Researcher: The target is a bacterial enzyme of the catechol 2,3-dioxygenase-like lactoylglutathione lyase family, possibly only one domain of it.
Target sequence: MAPQVSALDHLVLTVSDPEASVAFYTRVLGMRAERFLPADGTTRTALLFGAQKINLHVAGSEFAPHARAPRPGSADLCFLSPAPLSDWRAHLGALGVAVEEGPVPRTGATGPILSIYVRDPDGNLIEIANPAP
Starting nanobody: QVQLVESGGGLVQAGGSLRLSCAASGRTVSKLIMAWFRQAPGKEREFVAAVRRDGSTEYADSVKGRFTISRDNAKNTVFLQMNSLKPEDTAVYYCAALLYDVTKFGPLGADYWGQGTQVTVSS
Both chains are numbered sequentially. How does the starting design sit on the target?

Modeller: Mostly through its CDR3 loop. One patch of the target is helical and runs from E19 to V28, with D17 in the loop just before it. A second patch, G93 to A98, passes from helix into loop, and P121 lies in another loop. On the binder, L99 rests against target E19, A20 and A23, while Y100 packs against A23, F24, V28 and P121. V102 and T103 meet the stretch around G96, and T103 also reaches A98. Further along CDR3, L108 packs on A94 and its backbone hydrogen-bonds to the target's R27. D111 forms a salt bridge with that same R27, and Y112 hydrogen-bonds to E19. From CDR1, the binder's own R27 makes salt bridges with target D17 and E19. Nothing here has been tested at the bench: the structures are computed, and each effect is judged by how well a structure prediction model rates the interface.

Researcher: The first candidate has two replacements in CDR3, Y to F at position 100 and T to E at position 103. Tell me if they compromise binding.

Modeller: They don't; predicted binding is much stronger, and this becomes the running best. F100 keeps all of Y100's packing, on target A23, F24, V28 and P121. E103 keeps the backbone-to-backbone hydrogen bond with G96 and the packing on A98, but loses the bond T103's side chain made to G96's backbone. The backbone of G109 gains a hydrogen bond to target R27. Losing a polar hydroxyl may suit the mostly nonpolar surroundings of position 100, but the pair can't be separated here.

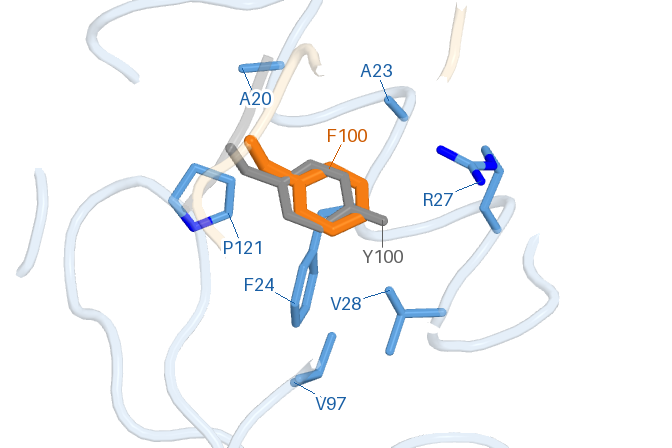
Y to F at position 100, with the old side chain in gray, the new one in orange and target residues including A23, F24, V28 and P121 in blue. Dashes in these pictures mark polar contacts in a single prediction; a bond that most other predictions lack is treated as absent in the text.

Researcher: Next, F to L at position 100 together with L to N at position 108. Does this pair weaken the interaction between binder and target?

Modeller: Yes, the predicted interaction is far weaker, so the running best stands. Before the change, F100 packs on target A23, F24, V28 and P121, while L108 packs on A94 and hydrogen-bonds to R27 through its backbone. Afterwards the model can't place the binder with confidence, so there are no new contacts to trust. Leucine is greasy but lacks an aromatic ring, and asparagine is polar where leucine met A94. Either change could be responsible.

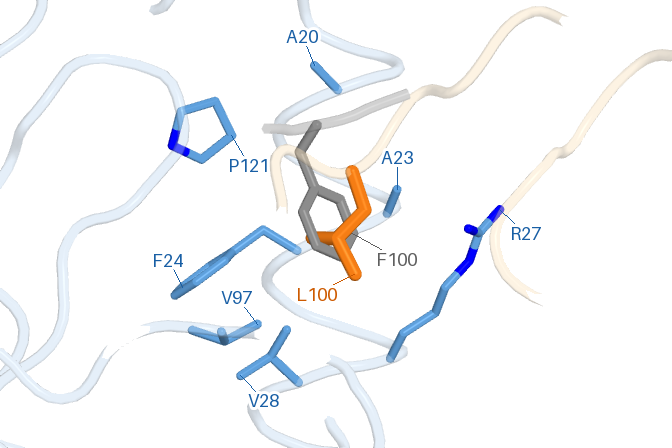
F to L at position 100, near target A23, F24, V28 and P121.

Researcher: Now three replacements: D to S at position 54 in CDR2, and in CDR3 G to P at position 106 and A to E at position 110. Does this variant lose affinity for the target?

Modeller: Yes, a large loss of affinity is predicted, and the running best is unchanged. D54 and G106 have no steady contact with the target beforehand, whereas A110's backbone hydrogen-bonds to target R27. The variant has no dependable predicted placement, so what replaces that bond is unknown. Glutamate is much bulkier than alanine, which may matter at position 110, but the three changes came together.

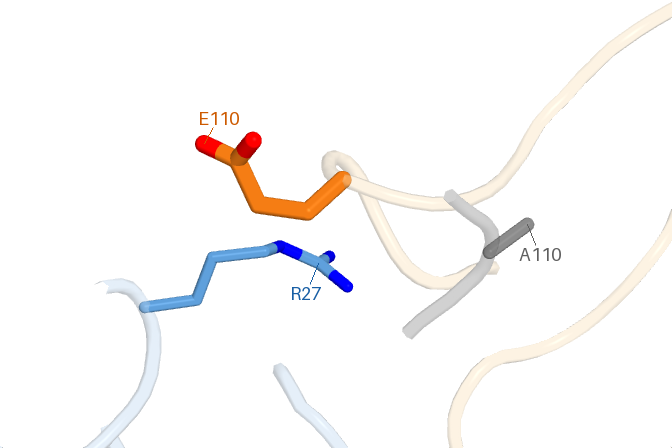
A to E at position 110, with the variant laid onto the earlier design's pose beside target R27.

Researcher: Another triple: D to S at position 54, K to N at position 104 and A to L at position 110. Tell me if it compromises binding.

Modeller: Yes, binding is predicted to be weaker, and the candidate is not carried forward. S54 makes no steady contact, just like D54. K104 only grazes target L95 and G96, and N104 grazes G96 alone. The clearer difference is at position 110, where the backbone hydrogen bond to R27 gives way to a faint touch from leucine. L108, itself unaltered, also loses its packing on A94. A larger side chain at position 110 may disturb this stretch, though the triple doesn't prove it.

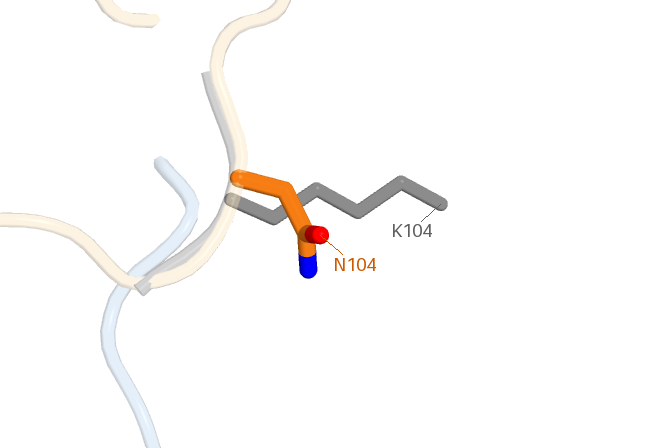
K to N at position 104, where no target residue is close enough to be drawn.

Researcher: Take F to I at position 100 with G to Y at position 109. Does this pair weaken the interaction?

Modeller: Yes, the model expects a much weaker interaction, so the running best remains in place. F100 had its packing on target A23, F24, V28 and P121, and G109 had a backbone hydrogen bond to R27. With both replaced, no trustworthy arrangement emerges. Isoleucine gives up the aromatic ring while tyrosine adds bulk where glycine had no side chain, and the prediction doesn't say which costs more.

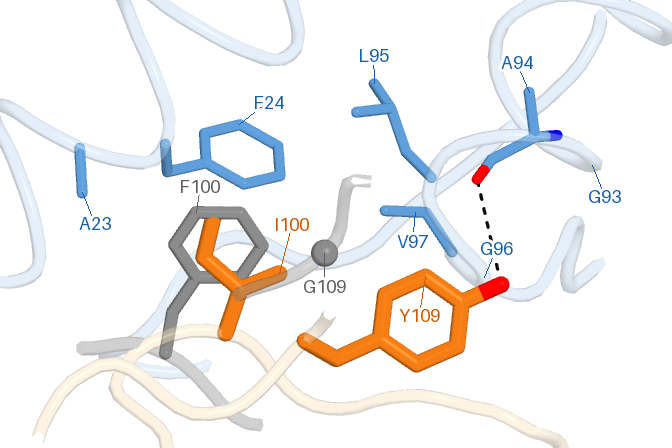
F to I at position 100 and G to Y at position 109, near target A23, F24 and the stretch from G93 to V97.

Researcher: A single replacement now, L to W at position 108. Does this variant lose affinity for the target?

Modeller: Yes, some affinity is lost according to the prediction, and the running best stays. L108 packs on target A94 and its backbone hydrogen-bonds to R27. W108 keeps neither and only brushes R27. Tryptophan is nonpolar enough for the spot, so its size is the likelier problem.

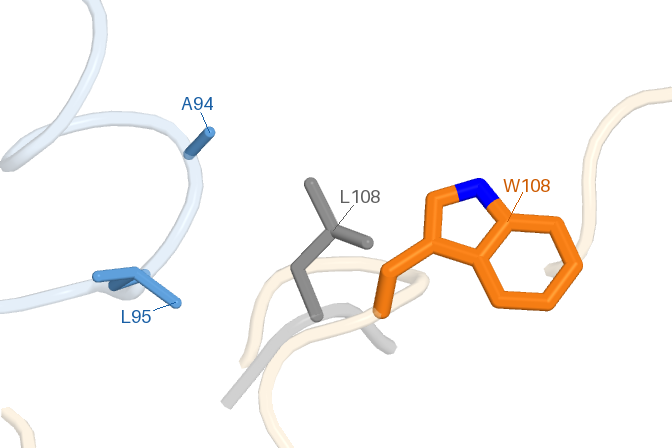
L to W at position 108, near target A94 and L95.

Researcher: Another single replacement, A to D at position 110. Tell me if it compromises binding.

Modeller: Yes, badly, as modelled, and the running best is kept. A110 contributes a backbone hydrogen bond to target R27, and the variant has no reliable predicted pose. Aspartate's negative charge ought to be welcome near an arginine, so charge attraction evidently doesn't rescue it. A tight spot that prefers alanine's small side chain is a reasonable inference.

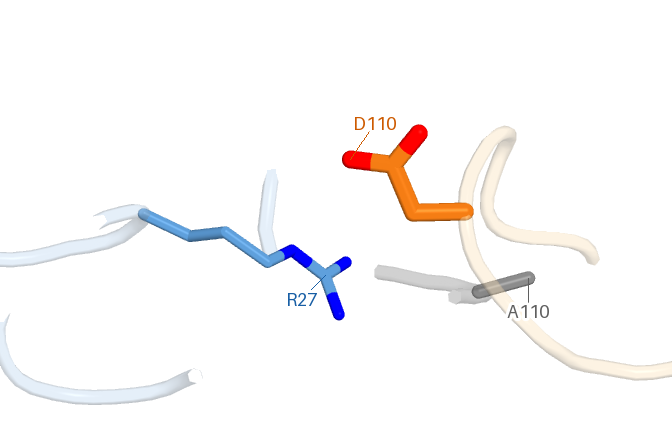
A to D at position 110, beside target R27.

Researcher: Then L to R at position 99 with F to M at position 100. Does the pair weaken the interaction between binder and target?

Modeller: Yes, a far weaker interaction is predicted, and the running best doesn't change. In that design L99 packs on target E19 and A23, next to F100 on A23, F24, V28 and P121. The pair leaves the model without a settled placement. Arginine could in principle attract E19, but it puts a charge where a nonpolar side chain met A23. Methionine also removes the aromatic ring, so the blame can't be divided.

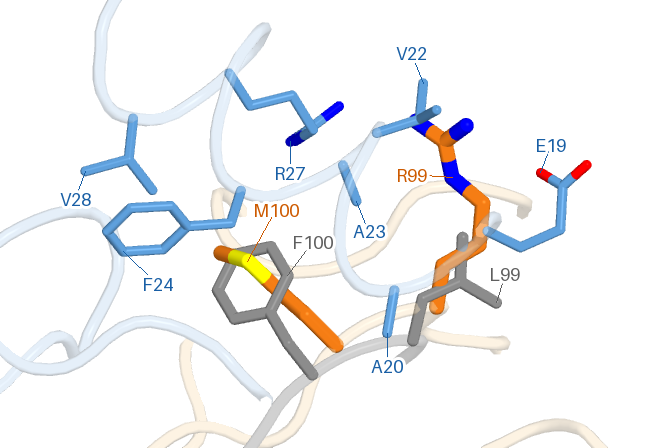
L to R at position 99 and F to M at position 100, near target E19, A23, F24 and V28.

Researcher: Consider G to R at position 109 and Y to K at position 112. Does this variant lose affinity for the target?

Modeller: Yes, the predicted loss is large, so these replacements are dropped. R109 keeps the backbone hydrogen bond to target R27 and adds packing on L95, but it also brings one positive charge close to another. That repulsion probably hurts. Y112 only grazes E19 in the running best, and K112 has no steady contact. L108 loses its packing on A94 as well.

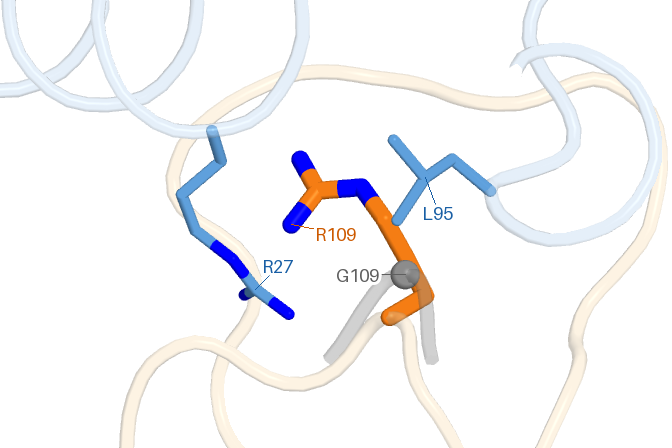
G to R at position 109, near target R27 and L95.

Researcher: Three replacements: L to G at position 99, F to G at position 100 and Y to D at position 112. Tell me if they compromise binding.

Modeller: Yes, predicted binding is severely compromised, and the running best holds. L99 and F100 supply the nonpolar packing on the target helix, around A23 and F24, while Y112 makes only a light touch on E19. The model finds no convincing pose for the variant. Glycine has no side chain to pack with, a likely reason, although D112 would also place a negative charge near E19.

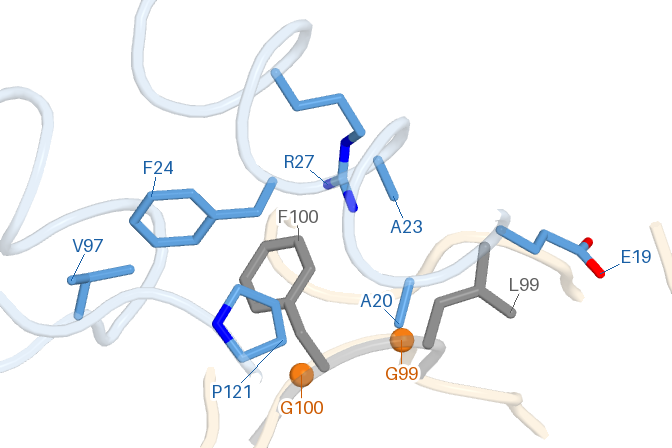
L to G at position 99 and F to G at position 100, with the variant laid onto the earlier design's pose near target E19, A20, A23 and F24.

Researcher: Now only F to Y at position 100, leaving E103 in place. Does it weaken the interaction?

Modeller: Yes, the interaction is predicted to weaken, and F100 stays in the running best. Y100 still packs on target A23, F24, V28 and P121. Elsewhere, L99 loses its packing on A23 and G109 its backbone hydrogen bond to R27. The tyrosine hydroxyl is probably a poor fit for these largely nonpolar neighbors. Because this is a single change, it does isolate a preference for phenylalanine when E103 is present.

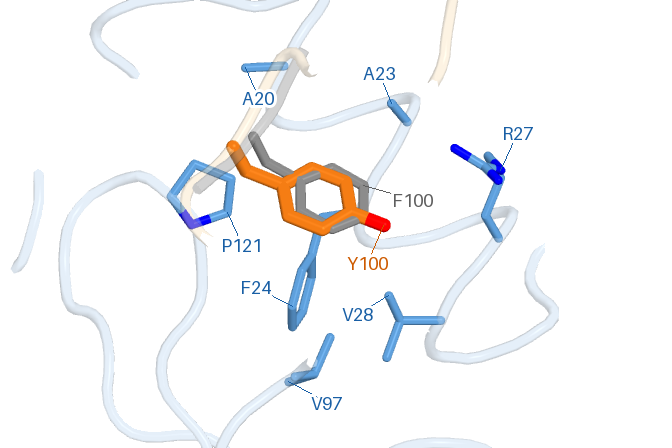
F to Y at position 100, near target A23, F24, V28 and P121.

Researcher: And F to P at position 100, alone. Does this variant lose affinity for the target?

Modeller: Yes, a great deal by prediction, and the running best is retained. F100's packing on target A23, F24, V28 and P121 has no dependable replacement, since the variant isn't placed with confidence. Proline is smaller and has no aromatic ring, which plausibly explains the drop.

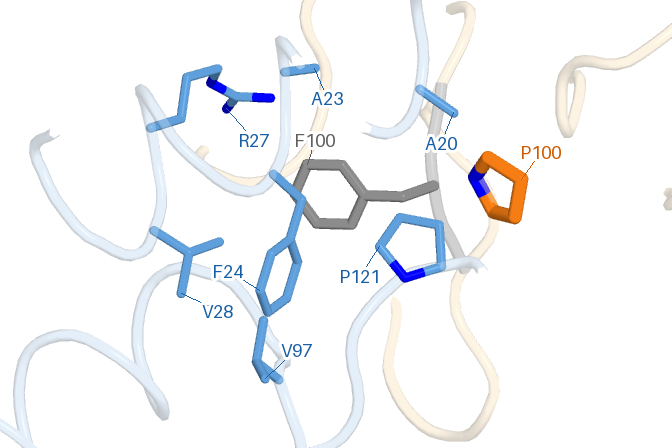
F to P at position 100, with the variant laid onto the earlier design's pose near target A23, F24, V28 and P121.

Researcher: Next come F to I at position 100, L to E at position 108 and D to Y at position 111. Tell me if this trio compromises binding.

Modeller: Yes, binding is predicted to be weaker, and none of the three is adopted. I100 still packs on target A23 and F24 but no longer on V28 or P121. E108 keeps the backbone hydrogen bond to R27 and loses the packing on A94. Y111 trades D111's salt bridge with R27 for packing on A23 and R27, and G109's backbone bond to R27 disappears. Isoleucine's smaller, non-aromatic side chain may cover less of the helix, but the trio doesn't isolate it.

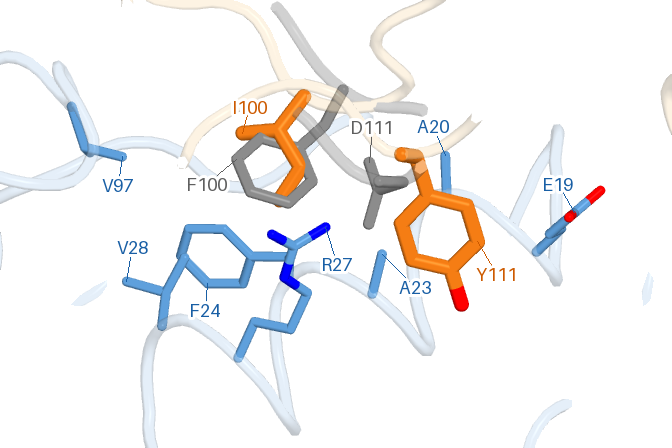
F to I at position 100 and D to Y at position 111, near target A23, F24, R27 and V28.

Researcher: A single replacement near the end of CDR3, Y to F at position 112. Does it weaken the interaction between binder and target?

Modeller: No, the predicted interaction is essentially unaffected, and the running best is left as it was. Y112 barely reaches target E19, and F112 has no steady contact, so there was little to lose. G109's backbone hydrogen bond to R27 also goes, without a visible penalty.

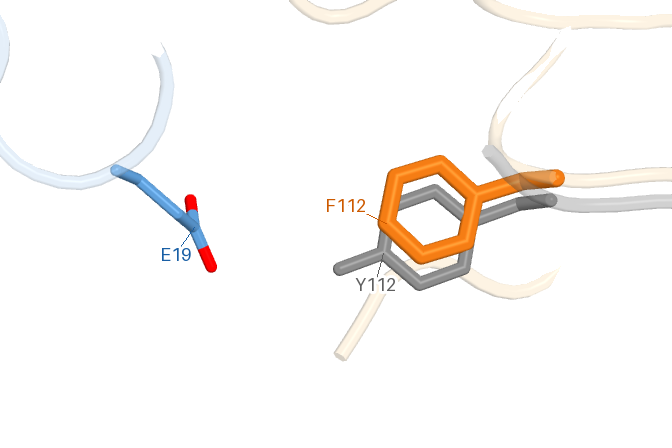
Y to F at position 112, near target E19.

Researcher: Another single replacement, D to N at position 111. Does this variant lose affinity for the target?

Modeller: No, it is predicted to gain affinity, and N111 joins F100 and E103 in the running best. The contacts don't explain why. D111's salt bridge with target R27 is gone, N111 only skims A23 and R27, and G109's backbone bond to R27 is missing too. What can be said is that this salt bridge appears dispensable.

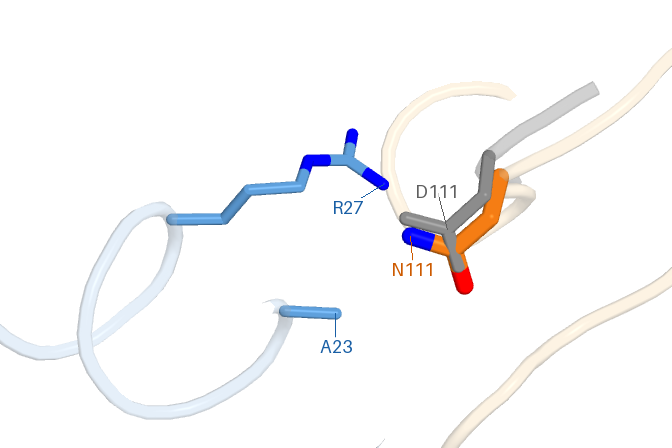
D to N at position 111, near target A23 and R27.

Researcher: On that background, G to P at position 106, L to E at position 108 and Y to A at position 112. Tell me if these compromise binding.

Modeller: They don't; binding is predicted to be stronger, and all three enter the running best. P106 packs on target L95 and G96, where G106 had no steady contact. E108 gives up the packing on A94 but keeps its backbone hydrogen bond to R27. A112 loses Y112's hydrogen bond to E19. Elsewhere, the binder's R27 now packs on E19, and F100 gains V97 while losing P121. Proline's added nonpolar surface may help, but the three effects are not separated.

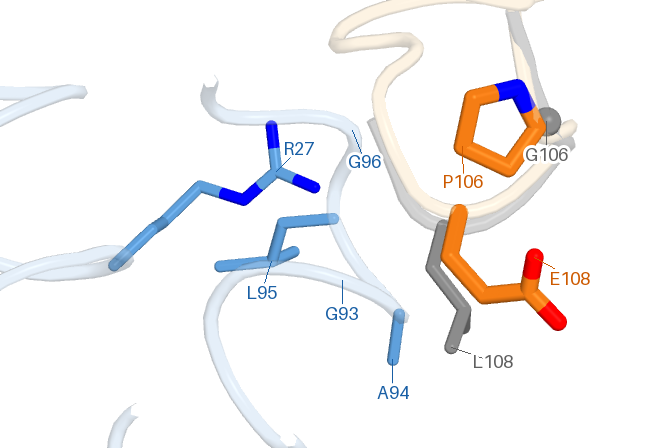
G to P at position 106 and L to E at position 108, near target R27, A94, L95 and G96.

Researcher: Which design stands as the best overall, then?

Modeller: This last one, with F100, E103, P106, E108, N111 and A112. It is predicted to be far better than the start, with a confidently modelled interface.
Final sequence: QVQLVESGGGLVQAGGSLRLSCAASGRTVSKLIMAWFRQAPGKEREFVAAVRRDGSTEYADSVKGRFTISRDNAKNTVFLQMNSLKPEDTAVYYCAALLFDVEKFPPEGANAWGQGTQVTVSS

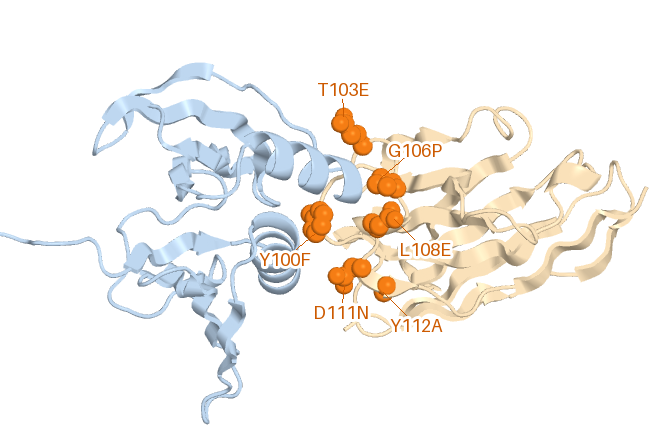
The whole final complex, with the target in pale blue, the binder in pale orange and the side chains that differ from the start as orange spheres.

Researcher: What does this target want from a binder?

Modeller: The predictions favor a nonpolar, aromatic anchor at position 100, set against target A23, F24 and V28. Phenylalanine does best there; tyrosine and proline each do worse alone, and leucine, isoleucine, methionine and glycine appear only in losing combinations. Beside it, leucine at position 99 is worth keeping, though arginine and glycine were tried only alongside changes at position 100.

Around target R27, backbone contacts seem to matter more than a charged partner. Keep alanine at position 110: aspartate alone is very costly, and the candidates with glutamate or leucine also fall. Glycine at position 109 looks prudent, since tyrosine and arginine both sit in losing pairs, and arginine adds like charge. At position 108, avoid tryptophan; glutamate is tolerated in the best design, though it also occurs in a losing trio. Asparagine is favored over aspartate at position 111.

Near G96, E103 and P106 belong to winning combinations, but neither is proven alone, and P106 also appears in a losing one. Position 112 needs no tyrosine: phenylalanine is neutral, and alanine sits in the best design. The binder's R27, facing acidic D17 and E19, was never varied, so keeping its positive charge is the cautious choice.